The surface that the binder covers on this thioredoxin from Halobacteria is mostly loop, with short stretches of helix and strand. It is rich in aspartate and glutamate, and also presents a tryptophan and some lysine. The binder is an antibody Fv.

Target sequence: MSESEFVTDEPIHVESVEHFQELVDRDGVVLVDFYADWCGPCKMLEPIVENIAADTDAVVLKVDTEELGQLSAAYQVQSIPNVVFFADGEPKKRVVGMRGEEVLRSVVEELSS

Starting design: VH: QVQLQESGPGLVKPSETLSLTCTVSGFSVSLASWHWVRQAPGKGLEWLGVILPGARTTYNTPFTSRLTISVDTSKNQFSLKLSSVTAADTAVYYCARLKVYKPPHWGQGTLVTVSS VL: EIVLTQSPDFQSVTPKEKVTITCRASQSVSSYLHWYQQKPDQSPKLLIKHASTLASGIPSRFSGSGSGTDFTLTINSLEAEDAATYYCQQLYSFPYTFGQGTKLEIK

This is the structural model for those sequences.
Amino acid sequence: MSESEFVTDEPIHVESVEHFQELVDRDGVVLVDFYADWCGPCKMLEPIVENIAADTDAVVLKVDTEELGQLSAAYQVQSIPNVVFFADGEPKKRVVGMRGEEVLRSVVEELSS
Amino acid sequence: QVQLQESGPGLVKPSETLSLTCTVSGFSVSLASWHWVRQAPGKGLEWLGVILPGARTTYNTPFTSRLTISVDTSKNQFSLKLSSVTAADTAVYYCARLKVYKPPHWGQGTLVTVSS
Amino acid sequence: EIVLTQSPDFQSVTPKEKVTITCRASQSVSSYLHWYQQKPDQSPKLLIKHASTLASGIPSRFSGSGSGTDFTLTINSLEAEDAATYYCQQLYSFPYTFGQGTKLEIK
């Protein structure tokens, strides 16, 4: 059963490749934050993506690159932080590196229209 | 399931090099970060250092001149070398996978005694 | 380096009482803090991850709270098996650091 209609106010920590596929296969915007625990800029990005999850209809996913390396490979994540935006089940945009909240919000807004 | 097991000599002479190996099963050693932690008898836990994917290392400040952490991908192991040991280096040594959102995995620990 | 200071260092407590252990960080660690229980000759055992999430298989009498610099581990109804040393650990920045430990004994 598809879980693509979930709406949440907090980031979802992806548990498996199957879990990821269920979550991105949805209408609307899914923001995928690829991170690692040792990555300083990733930690600075965390409150930003939390705000986006709380303030918008976008579903925010966190993918631990040390747990789910095959997802990192599938989406050509070569450096972190790396944010991939899905719209209606398809990857549409990527933001590499630490960027401000306004930049990420503008991508969400663009893909929501 | 990720499992970690320390191995190496339990006795090391002063001024020599302490050498330990951690065998990793259930996960590729090259894909994650790996830590060493020690605990002197009756004392608290002390983080020694980490090796990251791509073999980059960070060591706790007191150990920067004496500590080497390395990876052997062919054996799926990572290792610790601590040079110029003294009695103060007597401790239980743990290898560990330390994560923020997932449970950590700790080895069983191995006692290394530095004694003449 | 982020210093974690636990309080108290030692406490002797009566079974079924509530125990509170604090961990104060010298600078913010966000919620990147774990609590461990350690018994003699054993590896540290995770109790609480990420400040407040109860680890799998840990009794619900254990709870964690706090963020930033001030963190608390609570044992709501102490049992004899809870006699151990408890450590907090920050995972916010290298070097990762541990609190000095809190030893609990049962009266």

Binder residues are marked VH or VL and numbered sequentially along each chain, not by an antibody scheme; unmarked residues are the target's. At the start, CDR-H3 faces D37, D64, E66 and E67, CDR-H1 meets E66, CDR-H2 and CDR-L3 lie against W38, and VL also reaches K43 and E46. Every structure and every shift in binding described here comes from computation, not from measurement. Each trial alters the incumbent, the best design so far.

Trial 1. VL Y96, in CDR-L3, only grazes D37. What does VL Y96→L do?

Prediction: The variant underperforms the starting design in silico and is dropped. The leucine settles against W38, which also gains contacts with VH S33 and VH H35, while VH P53 replaces VH A32 against E66. These added contacts do not explain the decline.

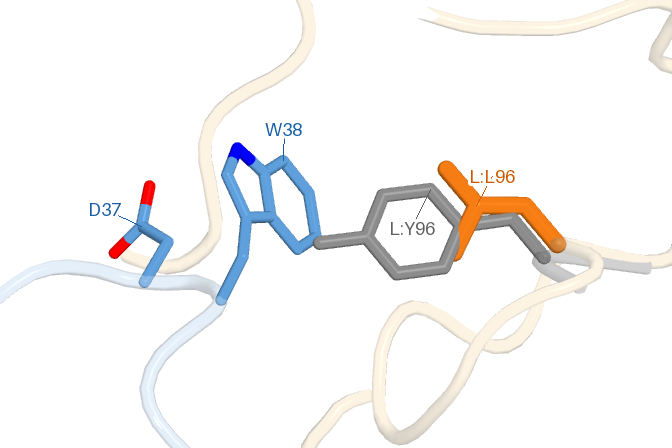
VL Y96→L, with the old side chain in gray, the new one in orange, and target residues D37 and W38 in blue. Each close-up shows one of several predicted models, with close polar atoms joined by dashes; the discussion ignores those that don't recur across predictions.

Trial 2. VL Y32, in CDR-L1, rests against K43 and E46 and hydrogen-bonds to E46. How does VL Y32→D fare?

Prediction: Computed affinity increases, and the variant becomes the incumbent. The aspartate forms a salt bridge with K43, whose hydrogen bond moves from the backbone of VL Y92 to that of VL L91. Pairing with K43 may help in this setting, though the like charge of nearby E46 probably offsets some of the benefit.

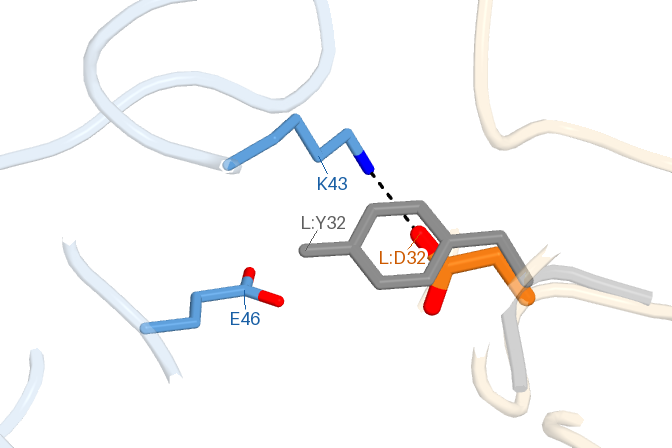
VL Y32→D beside K43 and E46.

Trial 3. VH L52, in CDR-H2, lies against W38, and VH R97, in CDR-H3, forms a salt bridge with E67. What follows from VH L52→M together with VH R97→M?

Prediction: Modelled affinity decreases, so neither is kept. VH M52 still meets W38, but VH M97 has no lasting contact with the target. The lost charge pair is a plausible cause, despite new contacts elsewhere with V14, K62 and E67, but the two substitutions cannot be judged separately.

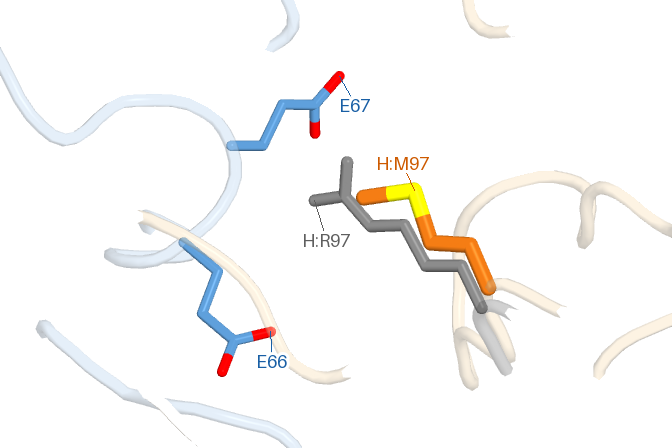
VH R97→M near E66 and E67.

Trial 4. VH K99, in CDR-H3, forms salt bridges with D37, D64 and E66. What is the effect of VH K99→N?

Prediction: Expected affinity decreases sharply, and the lysine stays. No reliable bound structure emerges, so new contacts cannot be described. A short, neutral amide presumably cannot replace a positive charge held among clustered carboxylates.

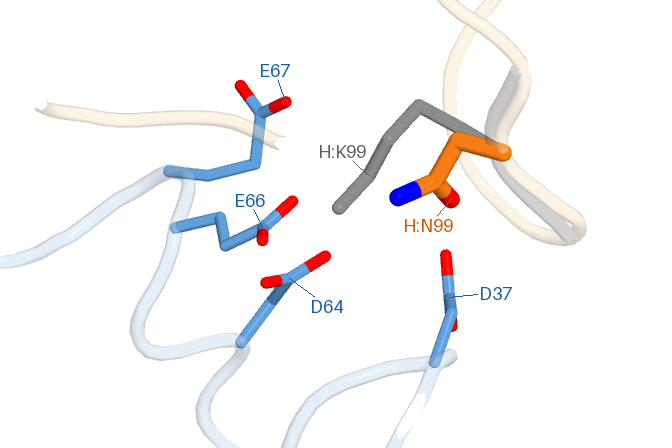
VH K99→N, laid onto the earlier design's pose, with D37, D64, E66 and E67.

Trial 5. VH R97 pairs with E67. What happens with VH R97→K?

Prediction: This variant outperforms the incumbent in silico and replaces it. The lysine preserves the salt bridge, and VH K99 now bridges to E67 as well. An ammonium group is more compact than arginine's guanidinium, which may let both side chains share that glutamate.

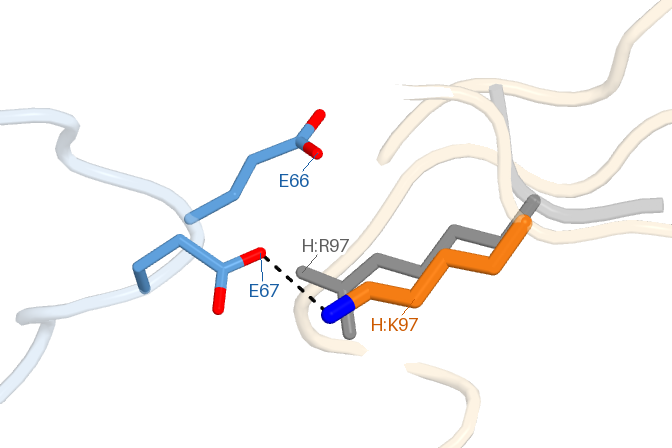
VH R97→K beside E66 and E67.

Trial 6. VH L52 contacts W38, and VH K97 bridges to E67. How do VH L52→W and VH K97→N fare together?

Prediction: The pair underperforms by a wide margin in silico and is discarded. The binder cannot be placed on the target with confidence. Crowding at W38, loss of the charge facing E67, or both could be responsible.

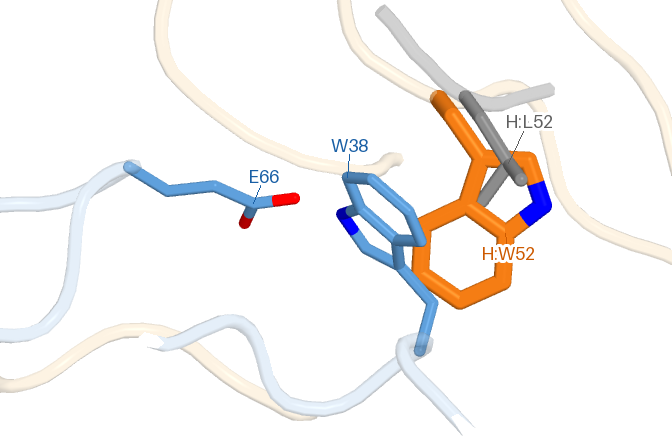
VH L52→W, laid onto the earlier design's pose, with W38 and E66.

Trial 7. VH K99 now forms salt bridges with D37, D64, E66 and E67. What does VH K99→Y bring?

Prediction: There is a large decrease in predicted affinity, and the incumbent stands. The tyrosine merely brushes D37 and D64. VH K97 switches from E67 to E66 and VH K102 picks up E67, but these neighbors apparently cannot make up for a missing charge within the acidic cluster.

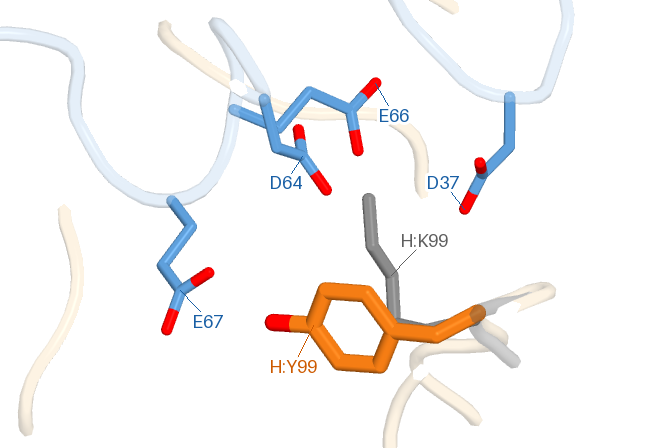
VH K99→Y with D37, D64, E66 and E67.

Trial 8. VL F94, in CDR-L3, leans on W38. Where does VL F94→V lead?

Prediction: Computed affinity decreases, and the phenylalanine is retained. Valine makes no persistent contact with the target. Although hydrophobic, it is probably too short to reach the indole ring.

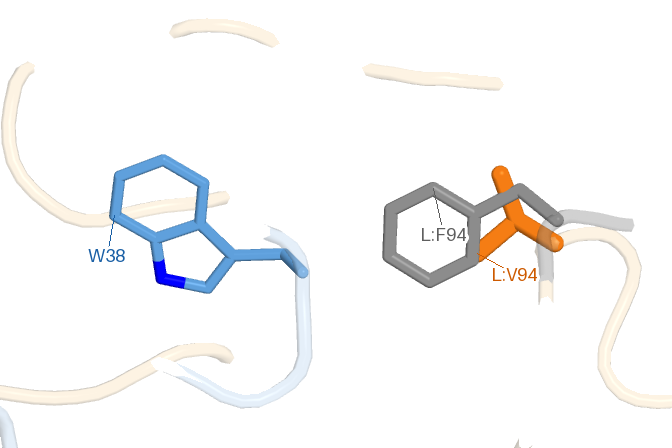
VL F94→V next to W38.

Trial 9. In CDR-H3, VH K102 lies against E67, while VH P103 has no stable target contact. What comes of VH K102→R with VH P103→D?

Prediction: Modelled affinity increases, and both substitutions are carried forward. The arginine stays against E67, adds a salt bridge to it and hydrogen-bonds to the backbone of V14. The aspartate finds no steady partner on the target. The contacts suggest a role for the arginine, but replacing a proline can also alter a loop, so the gain belongs to the pair.

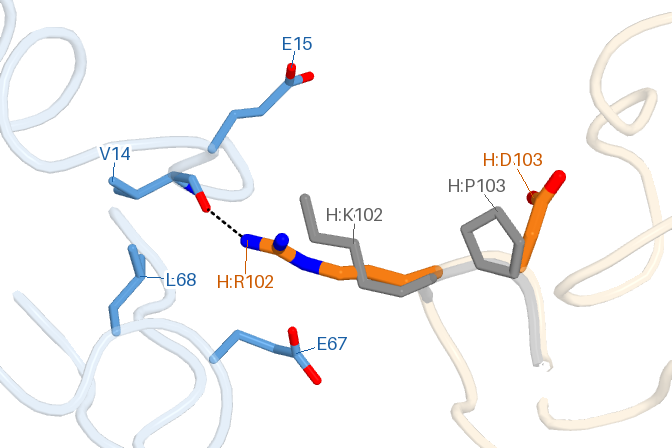
VH K102→R and VH P103→D with V14, E15, E67 and L68.

Trial 10. VH A32, in CDR-H1, makes only glancing contact with E66. What does VH A32→G do?

Prediction: Expected affinity is essentially unchanged, and the incumbent keeps its alanine. Glycine touches E66 just as lightly, suggesting that the methyl group contributes little.

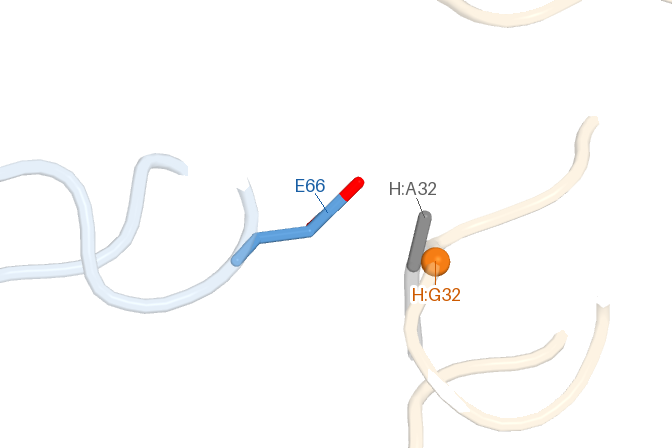
VH A32→G near E66.

Trial 11. VH L31, in CDR-H1, grazes E66, and VH R102 engages E67 and the V14 backbone. How does the design respond to VH L31→H plus VH R102→N?

Prediction: It underperforms in silico, and both substitutions are dropped. The histidine likewise only grazes E66. The asparagine touches E67 without the salt bridge or the bond to V14, and VH Y101 loses a contact with K62. These losses may explain the decline, though the histidine could contribute.

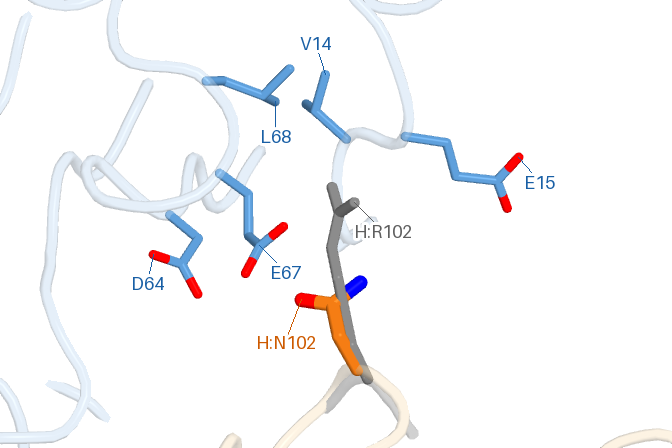
VH R102→N with V14, E15, D64, E67 and L68.

Trial 12. VH A32 brushes E66, while VH S33 hydrogen-bonds to it through both backbone and side chain. What results from VH A32→Y and VH S33→N?

Prediction: Computed affinity decreases steeply, leaving the incumbent in place. The tyrosine lies against E66 and E67, and the asparagine hydrogen-bonds to E66, but the backbone bond is gone, as is the contact of VH P53 with E66. Either larger side chain might disturb the close fit around this glutamate.

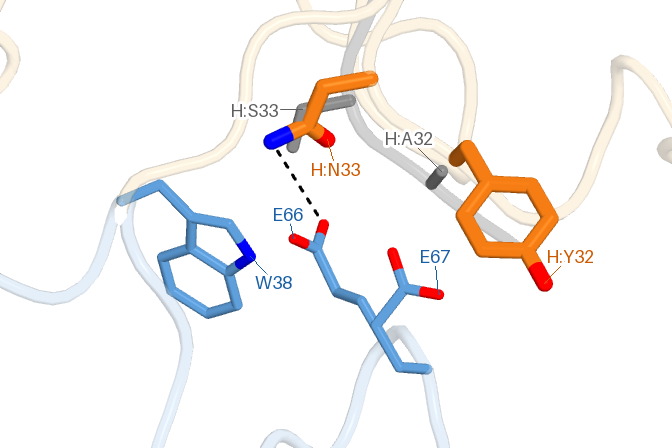
VH S33→N and VH A32→Y with W38, E66 and E67.

Trial 13. VH K97 holds its salt bridge with E67. What does the reversal VH K97→R do in the present incumbent?

Prediction: Arginine underperforms lysine in silico and is not kept. It still pairs with E67, but VH K99 loses its own bridge there, and VH P53 leaves E66. This mirrors trial 5 and supports the idea that lysine leaves room for its neighbor.

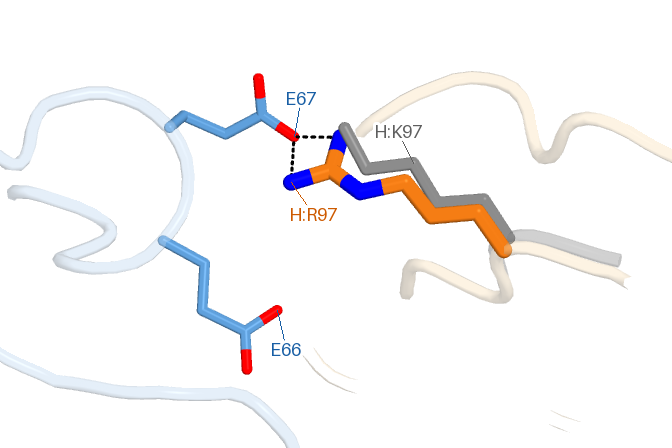
VH K97→R beside E66 and E67.

Trial 14. VH R102 bonds to the V14 backbone and both rests on and forms a salt bridge with E67. How does VH R102→Y compare?

Prediction: The two designs are about level in silico, so the arginine stays. Tyrosine keeps the bond to V14 and lies against D64 and E67, although neither it nor VH K99 has a salt bridge with E67. Reach, packing and hydrogen bonding may be able to stand in for charge here.

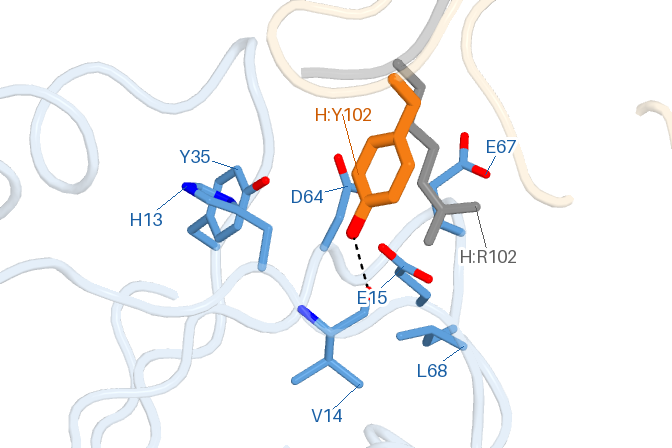
VH R102→Y with target residues including V14, D64 and E67.

Trial 15. VL D32 pairs with K43 while sitting near the like charge of E46. What happens on reversal, VL D32→Y?

Prediction: Modelled affinity holds about steady, and the aspartate remains. Tyrosine recovers its contacts with K43 and E46, and the VL Y92 backbone again bonds to K43, while VH Y101 leaves K62. The advantage seen in trial 2 seems to depend on the rest of the design; the contacts do not show why.

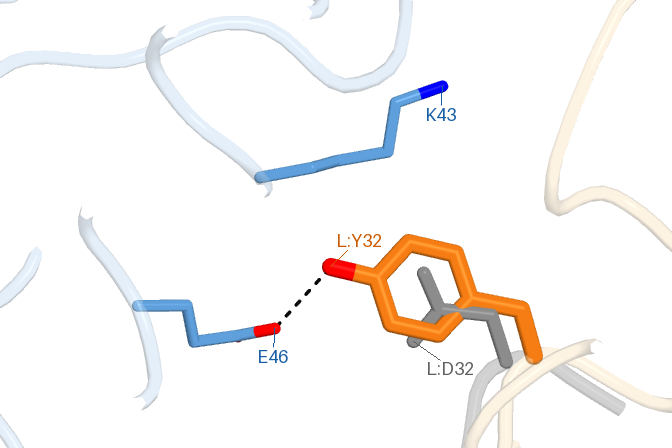
VL D32→Y beside K43 and E46.

Trial 16. VH K99 bridges to D37, D64, E66 and E67. What is the effect of VH K99→R?

Prediction: Expected affinity decreases, and the lysine is kept. Arginine pairs only with E67, and VH R102 shifts its salt bridge from E67 to D64. The decline is smaller than with asparagine or tyrosine, suggesting that charge matters and that lysine's shape fits the cluster better.

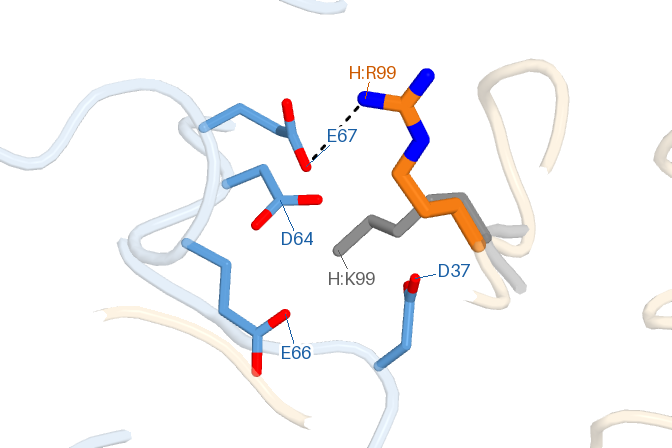
VH K99→R with D37, D64, E66 and E67.

Trial 17. VH V100, in CDR-H3, sits against D37 and hydrogen-bonds to it through its backbone. What does VH V100→H do?

Prediction: The variant underperforms in silico and is set aside. Histidine preserves both interactions with D37, VH R102 gains a bond to the E15 backbone, and VH Y101 loses K62. That loss also occurs in trial 15 without a net penalty, so the contacts offer no clear explanation.

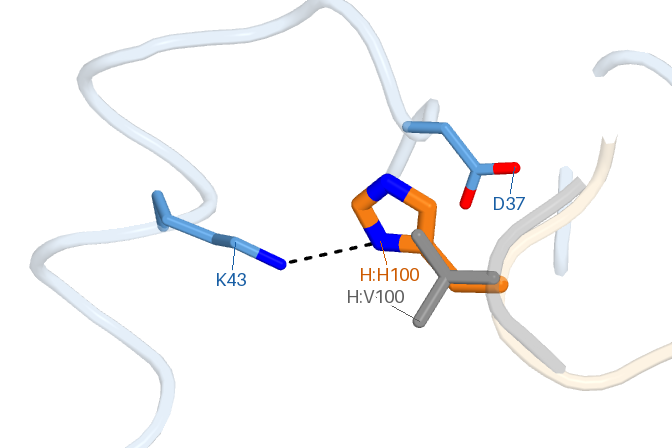
VH V100→H near D37 and K43.

Trial 18. VH V100 contacts D37, and VH R102 engages V14 and E67. How do VH V100→L and VH R102→K fare together?

Prediction: Computed affinity decreases, and neither is adopted. Leucine keeps the backbone bond to D37 but no longer packs there. Lysine touches E67 without the salt bridge or the bond to V14, and VH Y101 loses K62. Both sites give up contacts, so either could account for the result.

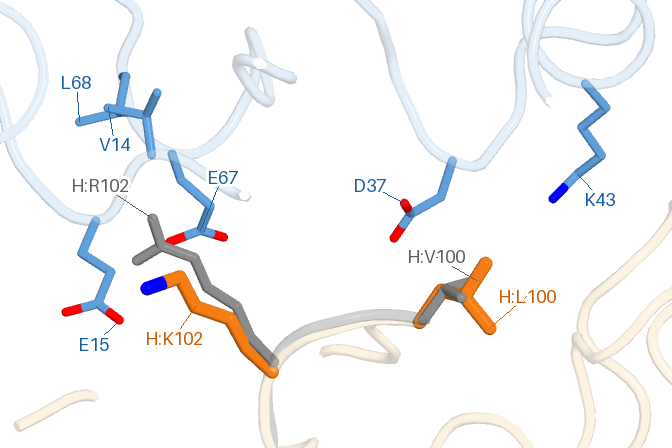
VH R102→K and VH V100→L with target residues including V14, D37 and E67.

The best design overall is the incumbent from trial 9, carrying VL Y32→D, VH R97→K, VH K102→R and VH P103→D. It far outperforms the starting design in silico, and its interface is predicted with confidence.

Final design: VH: QVQLQESGPGLVKPSETLSLTCTVSGFSVSLASWHWVRQAPGKGLEWLGVILPGARTTYNTPFTSRLTISVDTSKNQFSLKLSSVTAADTAVYYCAKLKVYRDPHWGQGTLVTVSS VL: EIVLTQSPDFQSVTPKEKVTITCRASQSVSSDLHWYQQKPDQSPKLLIKHASTLASGIPSRFSGSGSGTDFTLTINSLEAEDAATYYCQQLYSFPYTFGQGTKLEIK

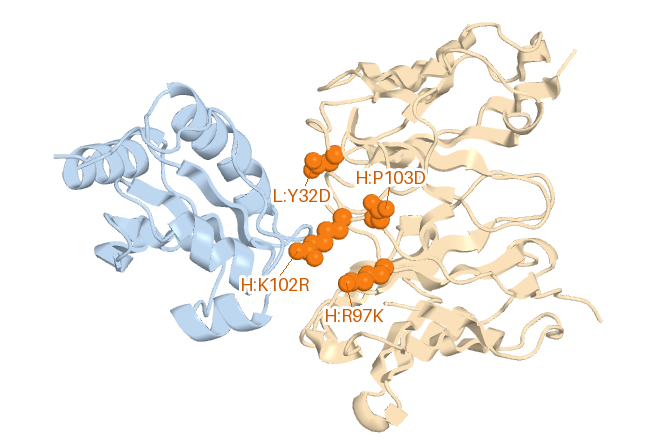
The whole final complex, with the target in pale blue, the binder in pale orange and the side chains that differ from the start as orange spheres.

Against this target, the predictions favor well-placed positive charge in CDR-H3, facing D37, D64, E66 and E67. Lysine is preferred over arginine at both VH 99 and VH 97, and the neutral residues tried at VH 99 carry a large predicted cost. At VH 102, the preference appears to be for a long side chain that bonds to the V14 backbone and lies against E67, with arginine and tyrosine about equal alongside VH D103.

Around that center, the predictions favor small residues at VH 32 and VH 33, where serine holds E66, and valine at VH 100 against D37. W38 is best covered by phenylalanine at VL 94 together with leucine at VH 52, though the latter is never varied alone. VH Y101 spans H13, Y35, E46 and K62 but is untested. VL 32, facing K43, accepts aspartate or tyrosine in the final setting. The changes to avoid are removing charge from the acidic cluster's partners at VH 97 and VH 99, shortening VL 94, enlarging VH 100, and adding bulk at VH 32 and VH 33 together.